Q: What is the target, and where does the binder sit?

A: It is a putative nucleic-acid-binding protein with a Zn-ribbon, from Nitrososphaera, possibly just one domain of it. The binder, a nanobody, is modelled against a site formed by the N-terminal helix and neighbouring loops and strands.

Q: The target sequence is: MDTHGVREKFIEVASRKKILAHRCVKCGHTMLETVMFCEKCSASKFEDVELEGAGTVVTYTIQAVAPAGFEDAGSYAWVVFKINNANIRASGFLPGIKEPKDLPVGAKVRVAGFDQHHGLLLEKA

The starting nanobody, numbered sequentially rather than by an antibody scheme, is: QLQLVESGGGLVQAGGSMRLSCAASRNIANFITGWHRQAPGKQRELVAKIDDDGTGYADSVKGRFTISRDNTKNTVYLQMNSLKVEDTAVYYCAAFDPILYEHYWGQGTQVTVSS

Backbone model:
């Protein structure tokens, strides 16, 4: 697998409010991670695809201490969300979440970009 | 920043065994780690991977190679048994951070299997 430039592409795709994923060329199964065998057929060849950068919150953890660069946001959430129109999950950083009622059941998020120290940056949708 | 240093490569007879080690400069528990190899004139291929969910292997090495990881020592291992001439390649340790989407590679270690 060629990983040269993959991070730059992931970031560029995130800047367009989408999520870079990898589709197995043998069976069509789509995955987010690299350095992987296909979860369905164990093949190791993939092609790039771009998924919608939006989804529904599955679970989250609230952190009281703001990470570097987001000190004014206060509390934040590490969010796992199901990507719209895809049967796969992604995770990201959602600033400004202080308590569970800020993210009720069925809450929606979208990709706002990528933070070099924290990964996918999310916002409420 | 993560640094990876491979060791254990060298010359081995066909049918023999060799153990590769990959020392990481910090904790690797939340990385997807693995071994890739590149034979002359070939593309680099994933050989084995290990993460918290388990292990995976290329079909060409199943039953012969075993990947393992000691998170307390920040080390990934590849035990290679029943080696074939076709296993001759430079072996690279790799780690992938799925949150930051970063790939890290070692310098490679040569494995040469003689007939």
């Amino acid at each position: 697998m060629d990983t040269h430039g993959v991070r730059e592409k992931f970031i560029e795709v995130a800047s367009r409010k989408k999520i870079l994923a990898h589709r197995c060329v043998k069976c069509g199964h789509t995955m987010l991670e690299t350095v992987m065998f296909c979860e369905k057929c164990s093949a190791s060849k993939f092609e790039d695809v771009e998924l919608e950068g939006a989804g529904t919150v599955v679970t989250y953890t609230i952190q009281a201490v703001a990470p570097a660069g987001f000190e004014d946001a206060g509390s934040y959430a590490w969010v796992v969300f199901k990507i719209n129109n895809a049967n796969i999950r992604a995770s990201g950083f959602l600033p400004g979440i202080k308590e569970p009622k800020d993210l009720p059941v069925g809450a929606k998020v979208r990709v706002a970009g990528f933070d070099q120290h924290h990964g996918l940056l999310l916002e409420k949708a | 920043q993560l640094q990876l240093v491979e060791s254990g490569g060298g010359l081995v007879q066909a049918g023999g065994s060799m153990r590769l080690s990959c020392a990481a400069s910090r904790n690797i528990a939340n990385f997807i780690t693995g071994w890739h190899r590149q034979a002359p004139g070939k593309q680099r291929e994933l050989v084995a991977k290990i993460d918290d969910d388990g292990t995976g292997y290329a079909d060409s090495v199943k039953g012969r190679f075993t990947i393992s990881r000691d998170n307390t020592k920040n080390t990934v291992y590849l035990q290679m048994n029943s080696l074939k001439v076709e296993d001759t390649a430079v072996y690279y340790c790799a780690a992938f951070d799925p949150i930051l989407y970063e790939h890290y590679w070692g310098q490679g270690t040569q494995v040469t299997v003689s007939s």

What are the answers based on?

A: Both the interfaces and the changes in binding are computed, not measured.

Q: In the binder's CDR1, I32 rests against target E33 and V35. Is I32->Y predicted to bind more tightly or more loosely?

A: More loosely. Tyrosine only grazes E33, and binder H103 and W105 lose their hydrogen bonds to target T34 and T3. The ring may fit poorly. The starting design remains the current lead.

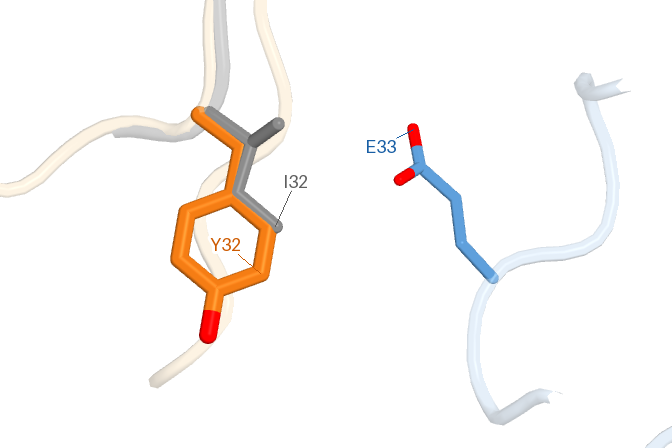
I32->Y by target E33, with the old binder overlaid on the new pose (old side chain gray, new orange, target residues blue). Only one of the repeated predictions is pictured each time, with dashes for its possible hydrogen bonds; the text goes by what most predictions agree on, which may be fewer bonds.

Q: Binder K49, in CDR2, lies against target M36 and F37. Does K49->Y help or harm predicted binding?

A: It helps. Tyrosine touches the same pair, although binder H103 loses its packing against target T34. An uncharged side chain probably suits this hydrophobic patch better. This candidate becomes the current lead.

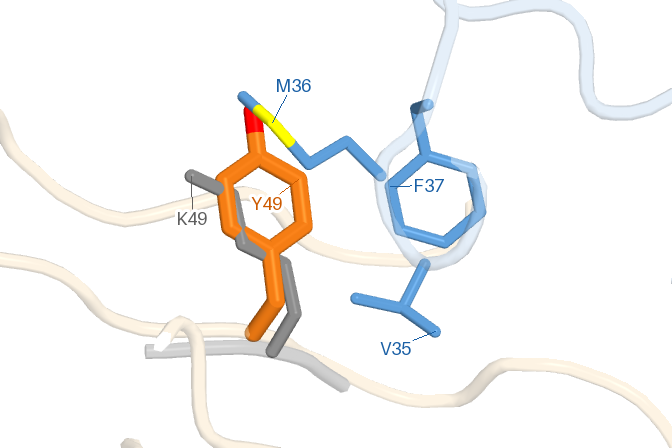
K49->Y with target V35, M36 and F37.

Q: In CDR3, binder Y101 contacts target V6, R7, F10 and T34, and hydrogen-bonds to H22 and the L32 backbone. Is modelled binding stronger or weaker with Y101->F?

A: Much weaker, and no reliable pose emerges. Phenylalanine lacks only the hydroxyl, which suggests those hydrogen bonds matter.

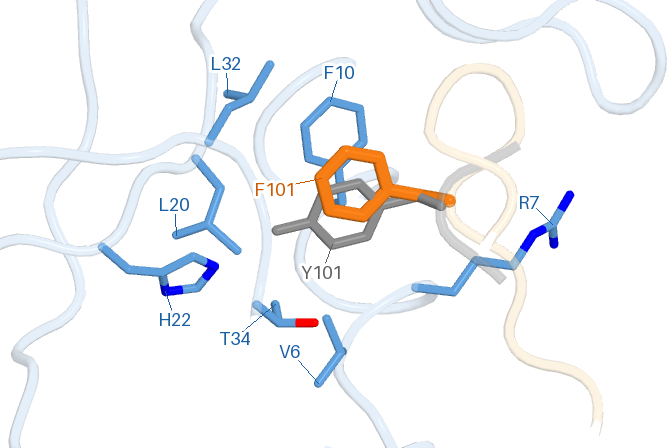
Y101->F among target V6, R7, F10, H22, L32 and T34.

Q: Binder A58, in CDR2, touches target F37. Would A58->F count as affinity-maturing in the predictions?

A: No, it erodes predicted affinity. Phenylalanine still touches only F37, while binder Y101 loses contact with target T34. The added bulk may nudge the binder out of place.

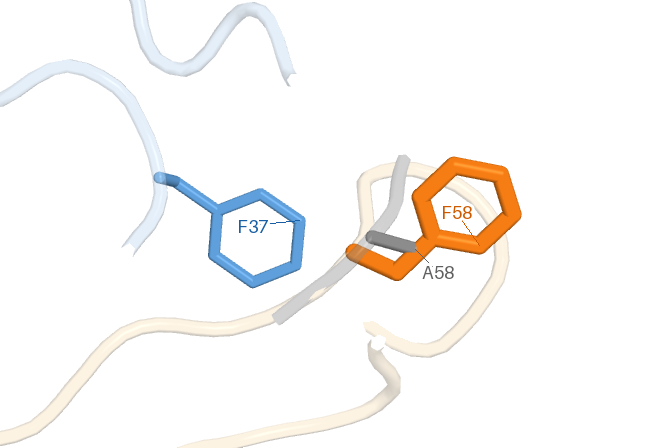
A58->F beside target F37.

Q: In the current lead, I32 touches target E33, V35 and M36. Should I32->H be expected to bind worse?

A: Yes, far worse. Histidine contacts E33 and hydrogen-bonds to it, but gives up V35 and M36. The polar bond apparently cannot replace isoleucine's fit.

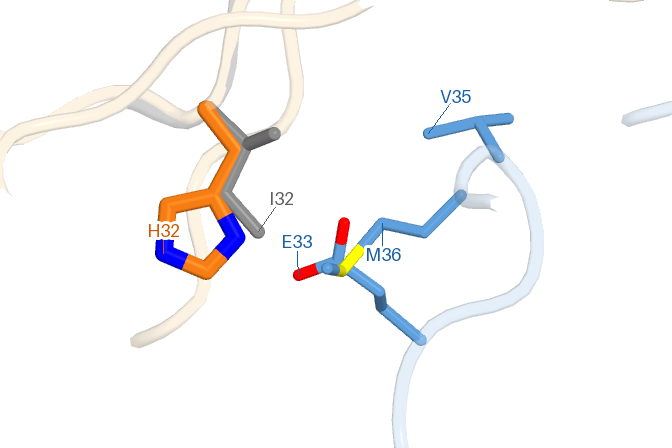
I32->H with target E33, V35 and M36.

Q: Binder L100, in CDR3, leans on target H117 and H118, and its backbone hydrogen-bonds to R7. Does L100->K tighten or loosen computed binding?

A: It loosens it greatly, leaving the binder's placement uncertain. Lysine may pack less well against the histidines, and it brings a positive charge near R7.

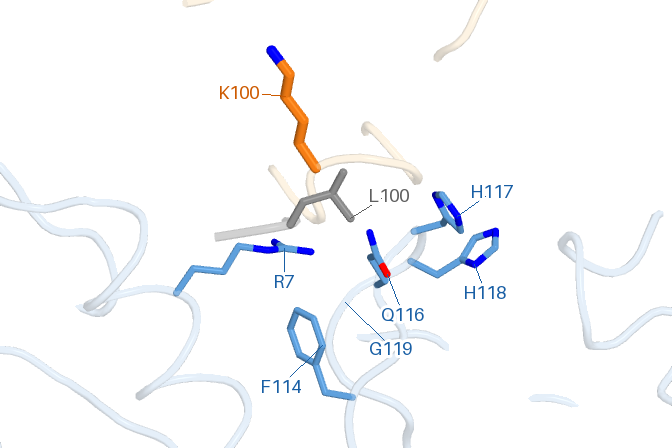
L100->K near target R7, F114, H117 and H118.

Q: Binder E102, also in CDR3, lies against target R7 and forms a salt bridge with it. Is E102->W predicted to help or harm?

A: To harm, severely. There is no dependable pose to inspect, but swapping a complementary charge for a bulky ring is a plausible cause.

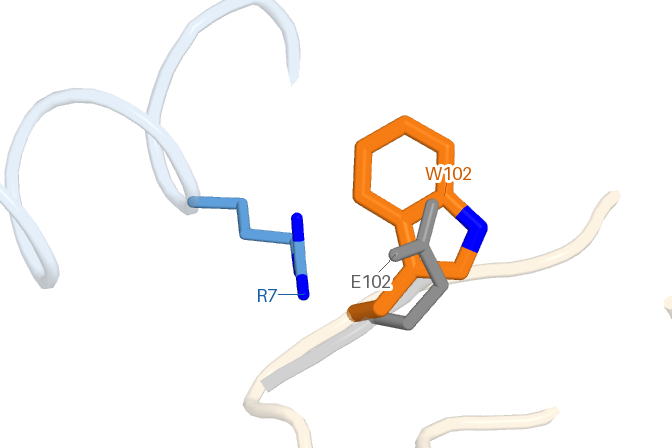
E102->W by target R7, with the variant overlaid on the earlier design's pose.

Q: The current lead's Y49 sits against target M36 and F37. Stronger or weaker predicted binding for Y49->A?

A: Far weaker. Alanine keeps M36 but loses F37, and a new contact between binder W105 and target T3 does not compensate. A methyl group seems too short to span the patch.

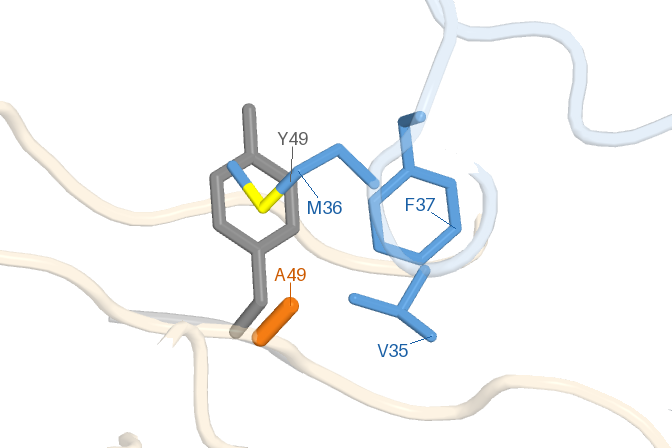
Y49->A with target V35, M36 and F37.

Q: Would Y49->Q, at that same contact with M36 and F37, mature the modelled affinity?

A: Yes, modelled affinity improves. Glutamine keeps M36 and hydrogen-bonds to the F37 backbone, though binder I32 loses its M36 contact. The amide probably supplies a well-placed polar bond without a charge. This candidate is now the current lead.

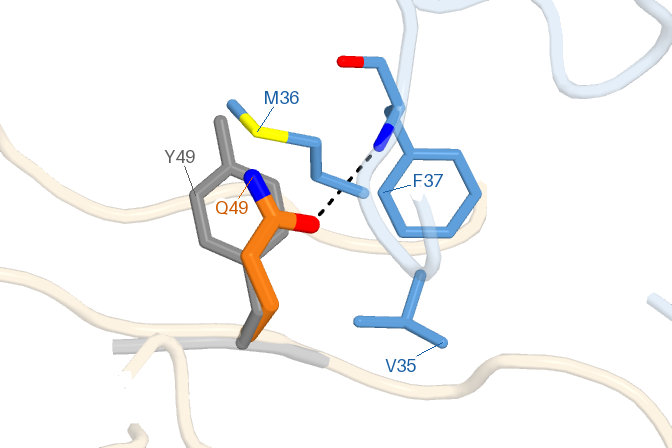
Y49->Q with target V35, M36 and F37.

Q: Binder I32 now touches only target E33. Is I32->L expected to bind worse than the current lead?

A: Yes, much worse. Leucine reaches E33 and M36, while target V35 loses binder F96 and gains binder H103. Since leucine and isoleucine are isomers, the position of the branch seems to matter.

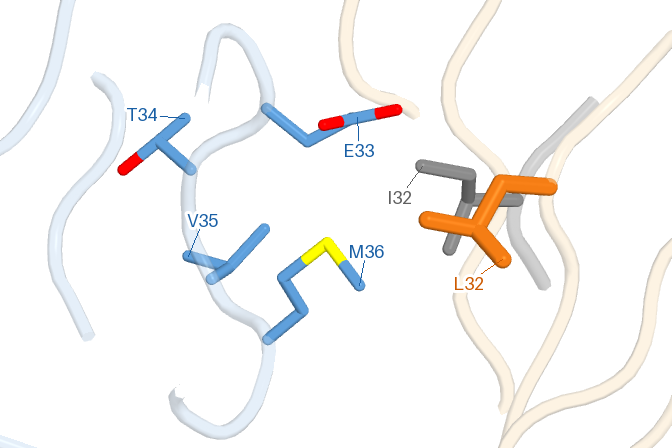
I32->L with target E33, T34, V35 and M36.

Q: Binder Y101 still sits among target V6, R7, F10 and T34, bonded to H22 and L32. Is Y101->N modelled as tighter or looser?

A: Far looser, with no trustworthy pose. Asparagine can form hydrogen bonds, but it is probably too short to reach those partners, and it has no ring to fill the pocket.

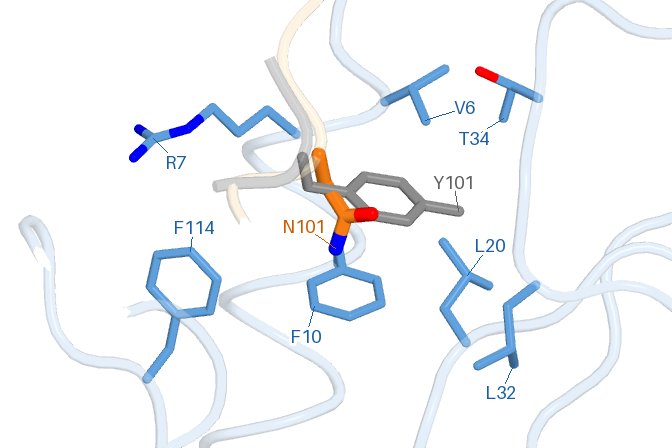
Y101->N near target V6, R7, F10, L32 and T34, with the variant overlaid on the earlier design's pose.

Q: With Q49 in place and those same Y101 contacts, does Y101->F help or harm predicted binding?

A: It again does great harm. This time there is a pose: the ring keeps target R7 and F10 but loses V6, T34 and both hydrogen bonds, while binder I32 regains target M36. The hydroxyl likely holds the ring in position.

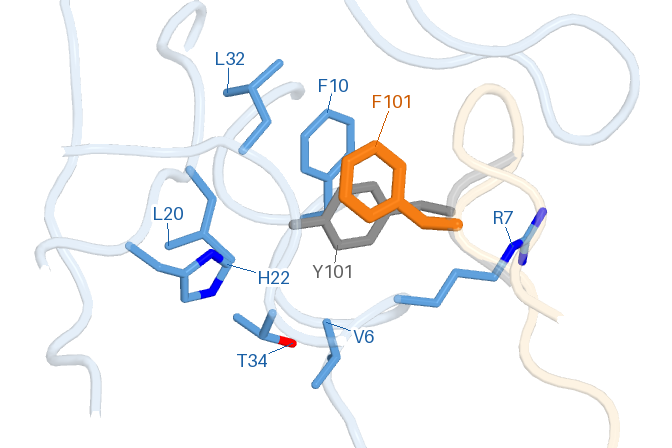
Y101->F among target V6, R7, F10, H22, L32 and T34.

Q: And Y101->W in that pocket: is computed binding stronger or weaker?

A: Weaker. Tryptophan contacts target R7, F10 and L32 but makes neither hydrogen bond, and binder I32 again picks up target M36. Its larger surface may recover some packing, which could explain a smaller setback than with phenylalanine or asparagine.

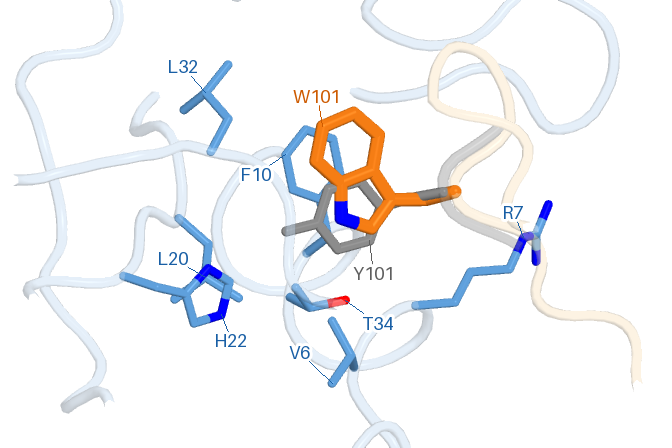
Y101->W among target V6, R7, F10, H22, L32 and T34.

Q: Binder Y57, in CDR2, only brushes target F37. Is Y57->I predicted to be an affinity-maturing substitution?

A: No, predicted affinity stays about flat. Isoleucine also just skims F37, so this side chain probably contributes little. The current lead keeps Y57.

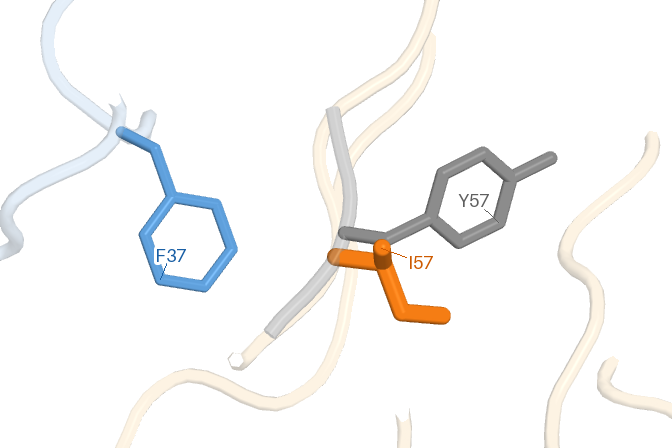
Y57->I beside target F37.

Q: Binder H103, in CDR3, contacts target T3 and V6 and hydrogen-bonds to T34. Should we expect H103->Y to bind worse?

A: Yes, it is predicted to be worse. Yet tyrosine retains all those interactions and adds V35, and binder Q49 gains packing against target F37. The contacts do not explain this result.

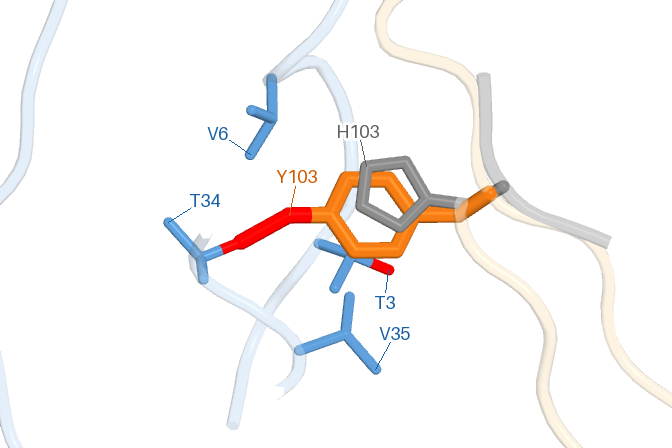
H103->Y with target T3, V6, T34 and V35.

Q: Binder Q49 touches target M36 and bonds to the F37 backbone. Is Q49->L predicted to hold more tightly or more loosely?

A: Much more loosely. The binder adopts a different pose, with leucine against target W78. Leucine's side chain cannot make the hydrogen bond, and hydrophobicity alone seems insufficient here.

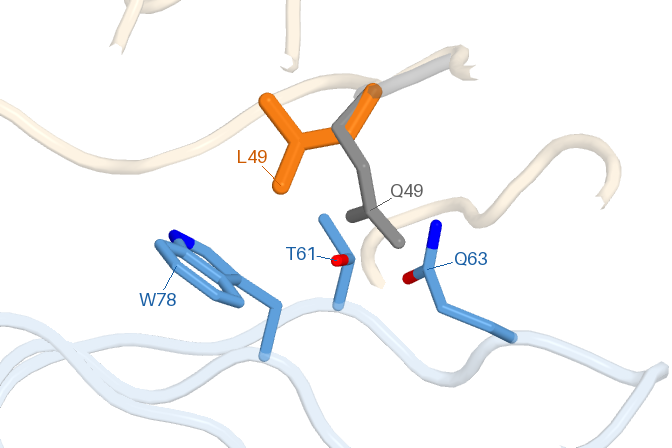
Q49->L near target T61, Q63 and W78, with the old binder overlaid on the new pose.

Q: Back at binder H103, against target T3 and V6 and bonded to T34, does H103->D help or harm modelled binding?

A: It harms it badly. Aspartate hydrogen-bonds to T3 but loses the packing and the T34 bond. Binder I32 and Q49 gain packing against target M36 and F37 respectively, but a short, charged group probably covers V6 poorly.

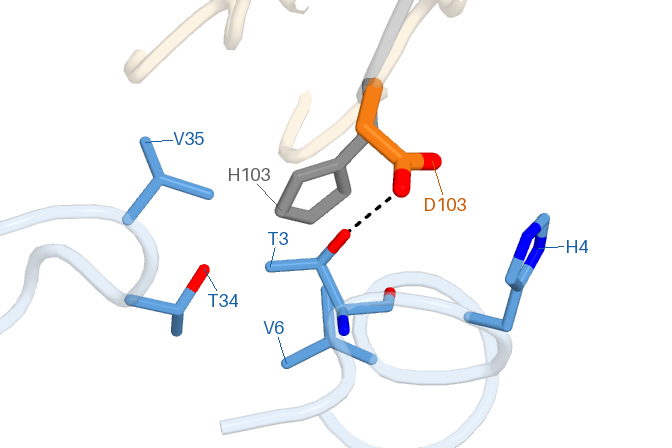
H103->D with target T3, H4, V6, T34 and V35.

Q: In the current lead, E102 rests against target R7 without a modelled salt bridge. Stronger or weaker predicted binding for E102->Y?

A: Weaker, even though tyrosine both contacts R7 and hydrogen-bonds to it. The contacts alone do not account for that. As tryptophan also fares poorly, a negative charge near R7 may be useful even without a close ion pair.

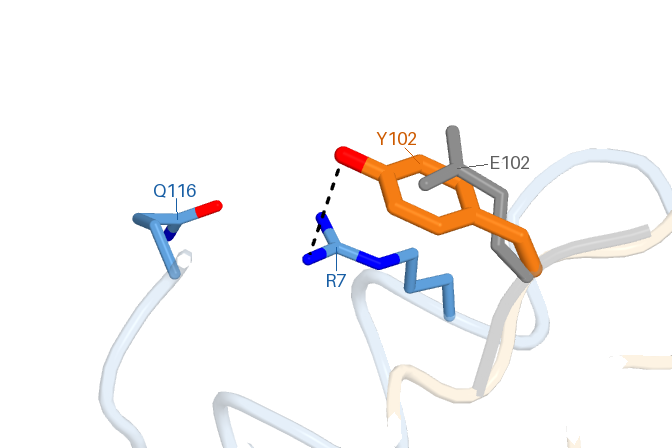
E102->Y with target R7 and Q116.

Q: Which design comes out best overall?

A: The starting nanobody with the single net substitution K49->Q, reached by way of tyrosine. It is predicted to bind better than the start, with moderate confidence in its interface.

Its sequence is: QLQLVESGGGLVQAGGSMRLSCAASRNIANFITGWHRQAPGKQRELVAQIDDDGTGYADSVKGRFTISRDNTKNTVYLQMNSLKVEDTAVYYCAAFDPILYEHYWGQGTQVTVSS

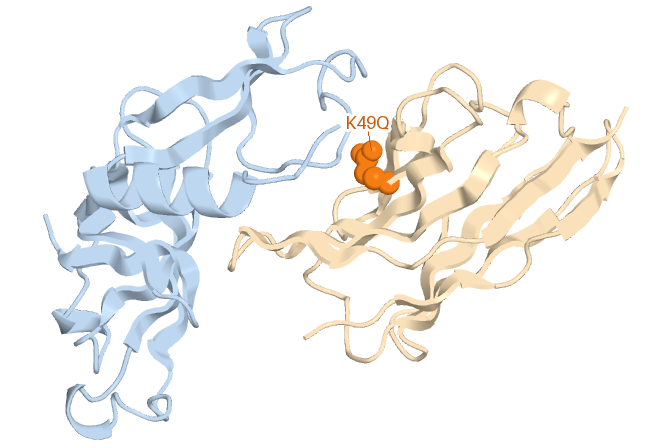
The whole final complex, with the target pale blue, the binder pale orange and the substituted Q49 side chain as orange spheres.

Q: What does this target want from a binder?

A: The predictions favor an interface built around CDR3. Binder position 101 prefers tyrosine, whose ring lies against the target's helix while it hydrogen-bonds to H22 and the L32 backbone. Around it, they favor leucine at 100 against target H117 and H118, glutamate at 102 beside R7, and histidine at 103 between T3, V6 and T34.

Along the target loop from E33 to F37, binder position 49 does best with a long, uncharged side chain with a polar tip, glutamine ahead of tyrosine. Isoleucine is favored at 32, and small alanine over phenylalanine at 58, while 57 tolerates isoleucine. Binder L46 and F96 also touch this loop, and I99 touches target W78, but no candidate tests them.

The predictions argue against removing the hydroxyl at 101, placing lysine at 100 or aspartate at 103, using alanine or leucine at 49, and putting larger rings at 32, 58, 102 or 103. Even a conservative swap such as I32->L can be costly, and extra contacts do not by themselves mean better predicted binding.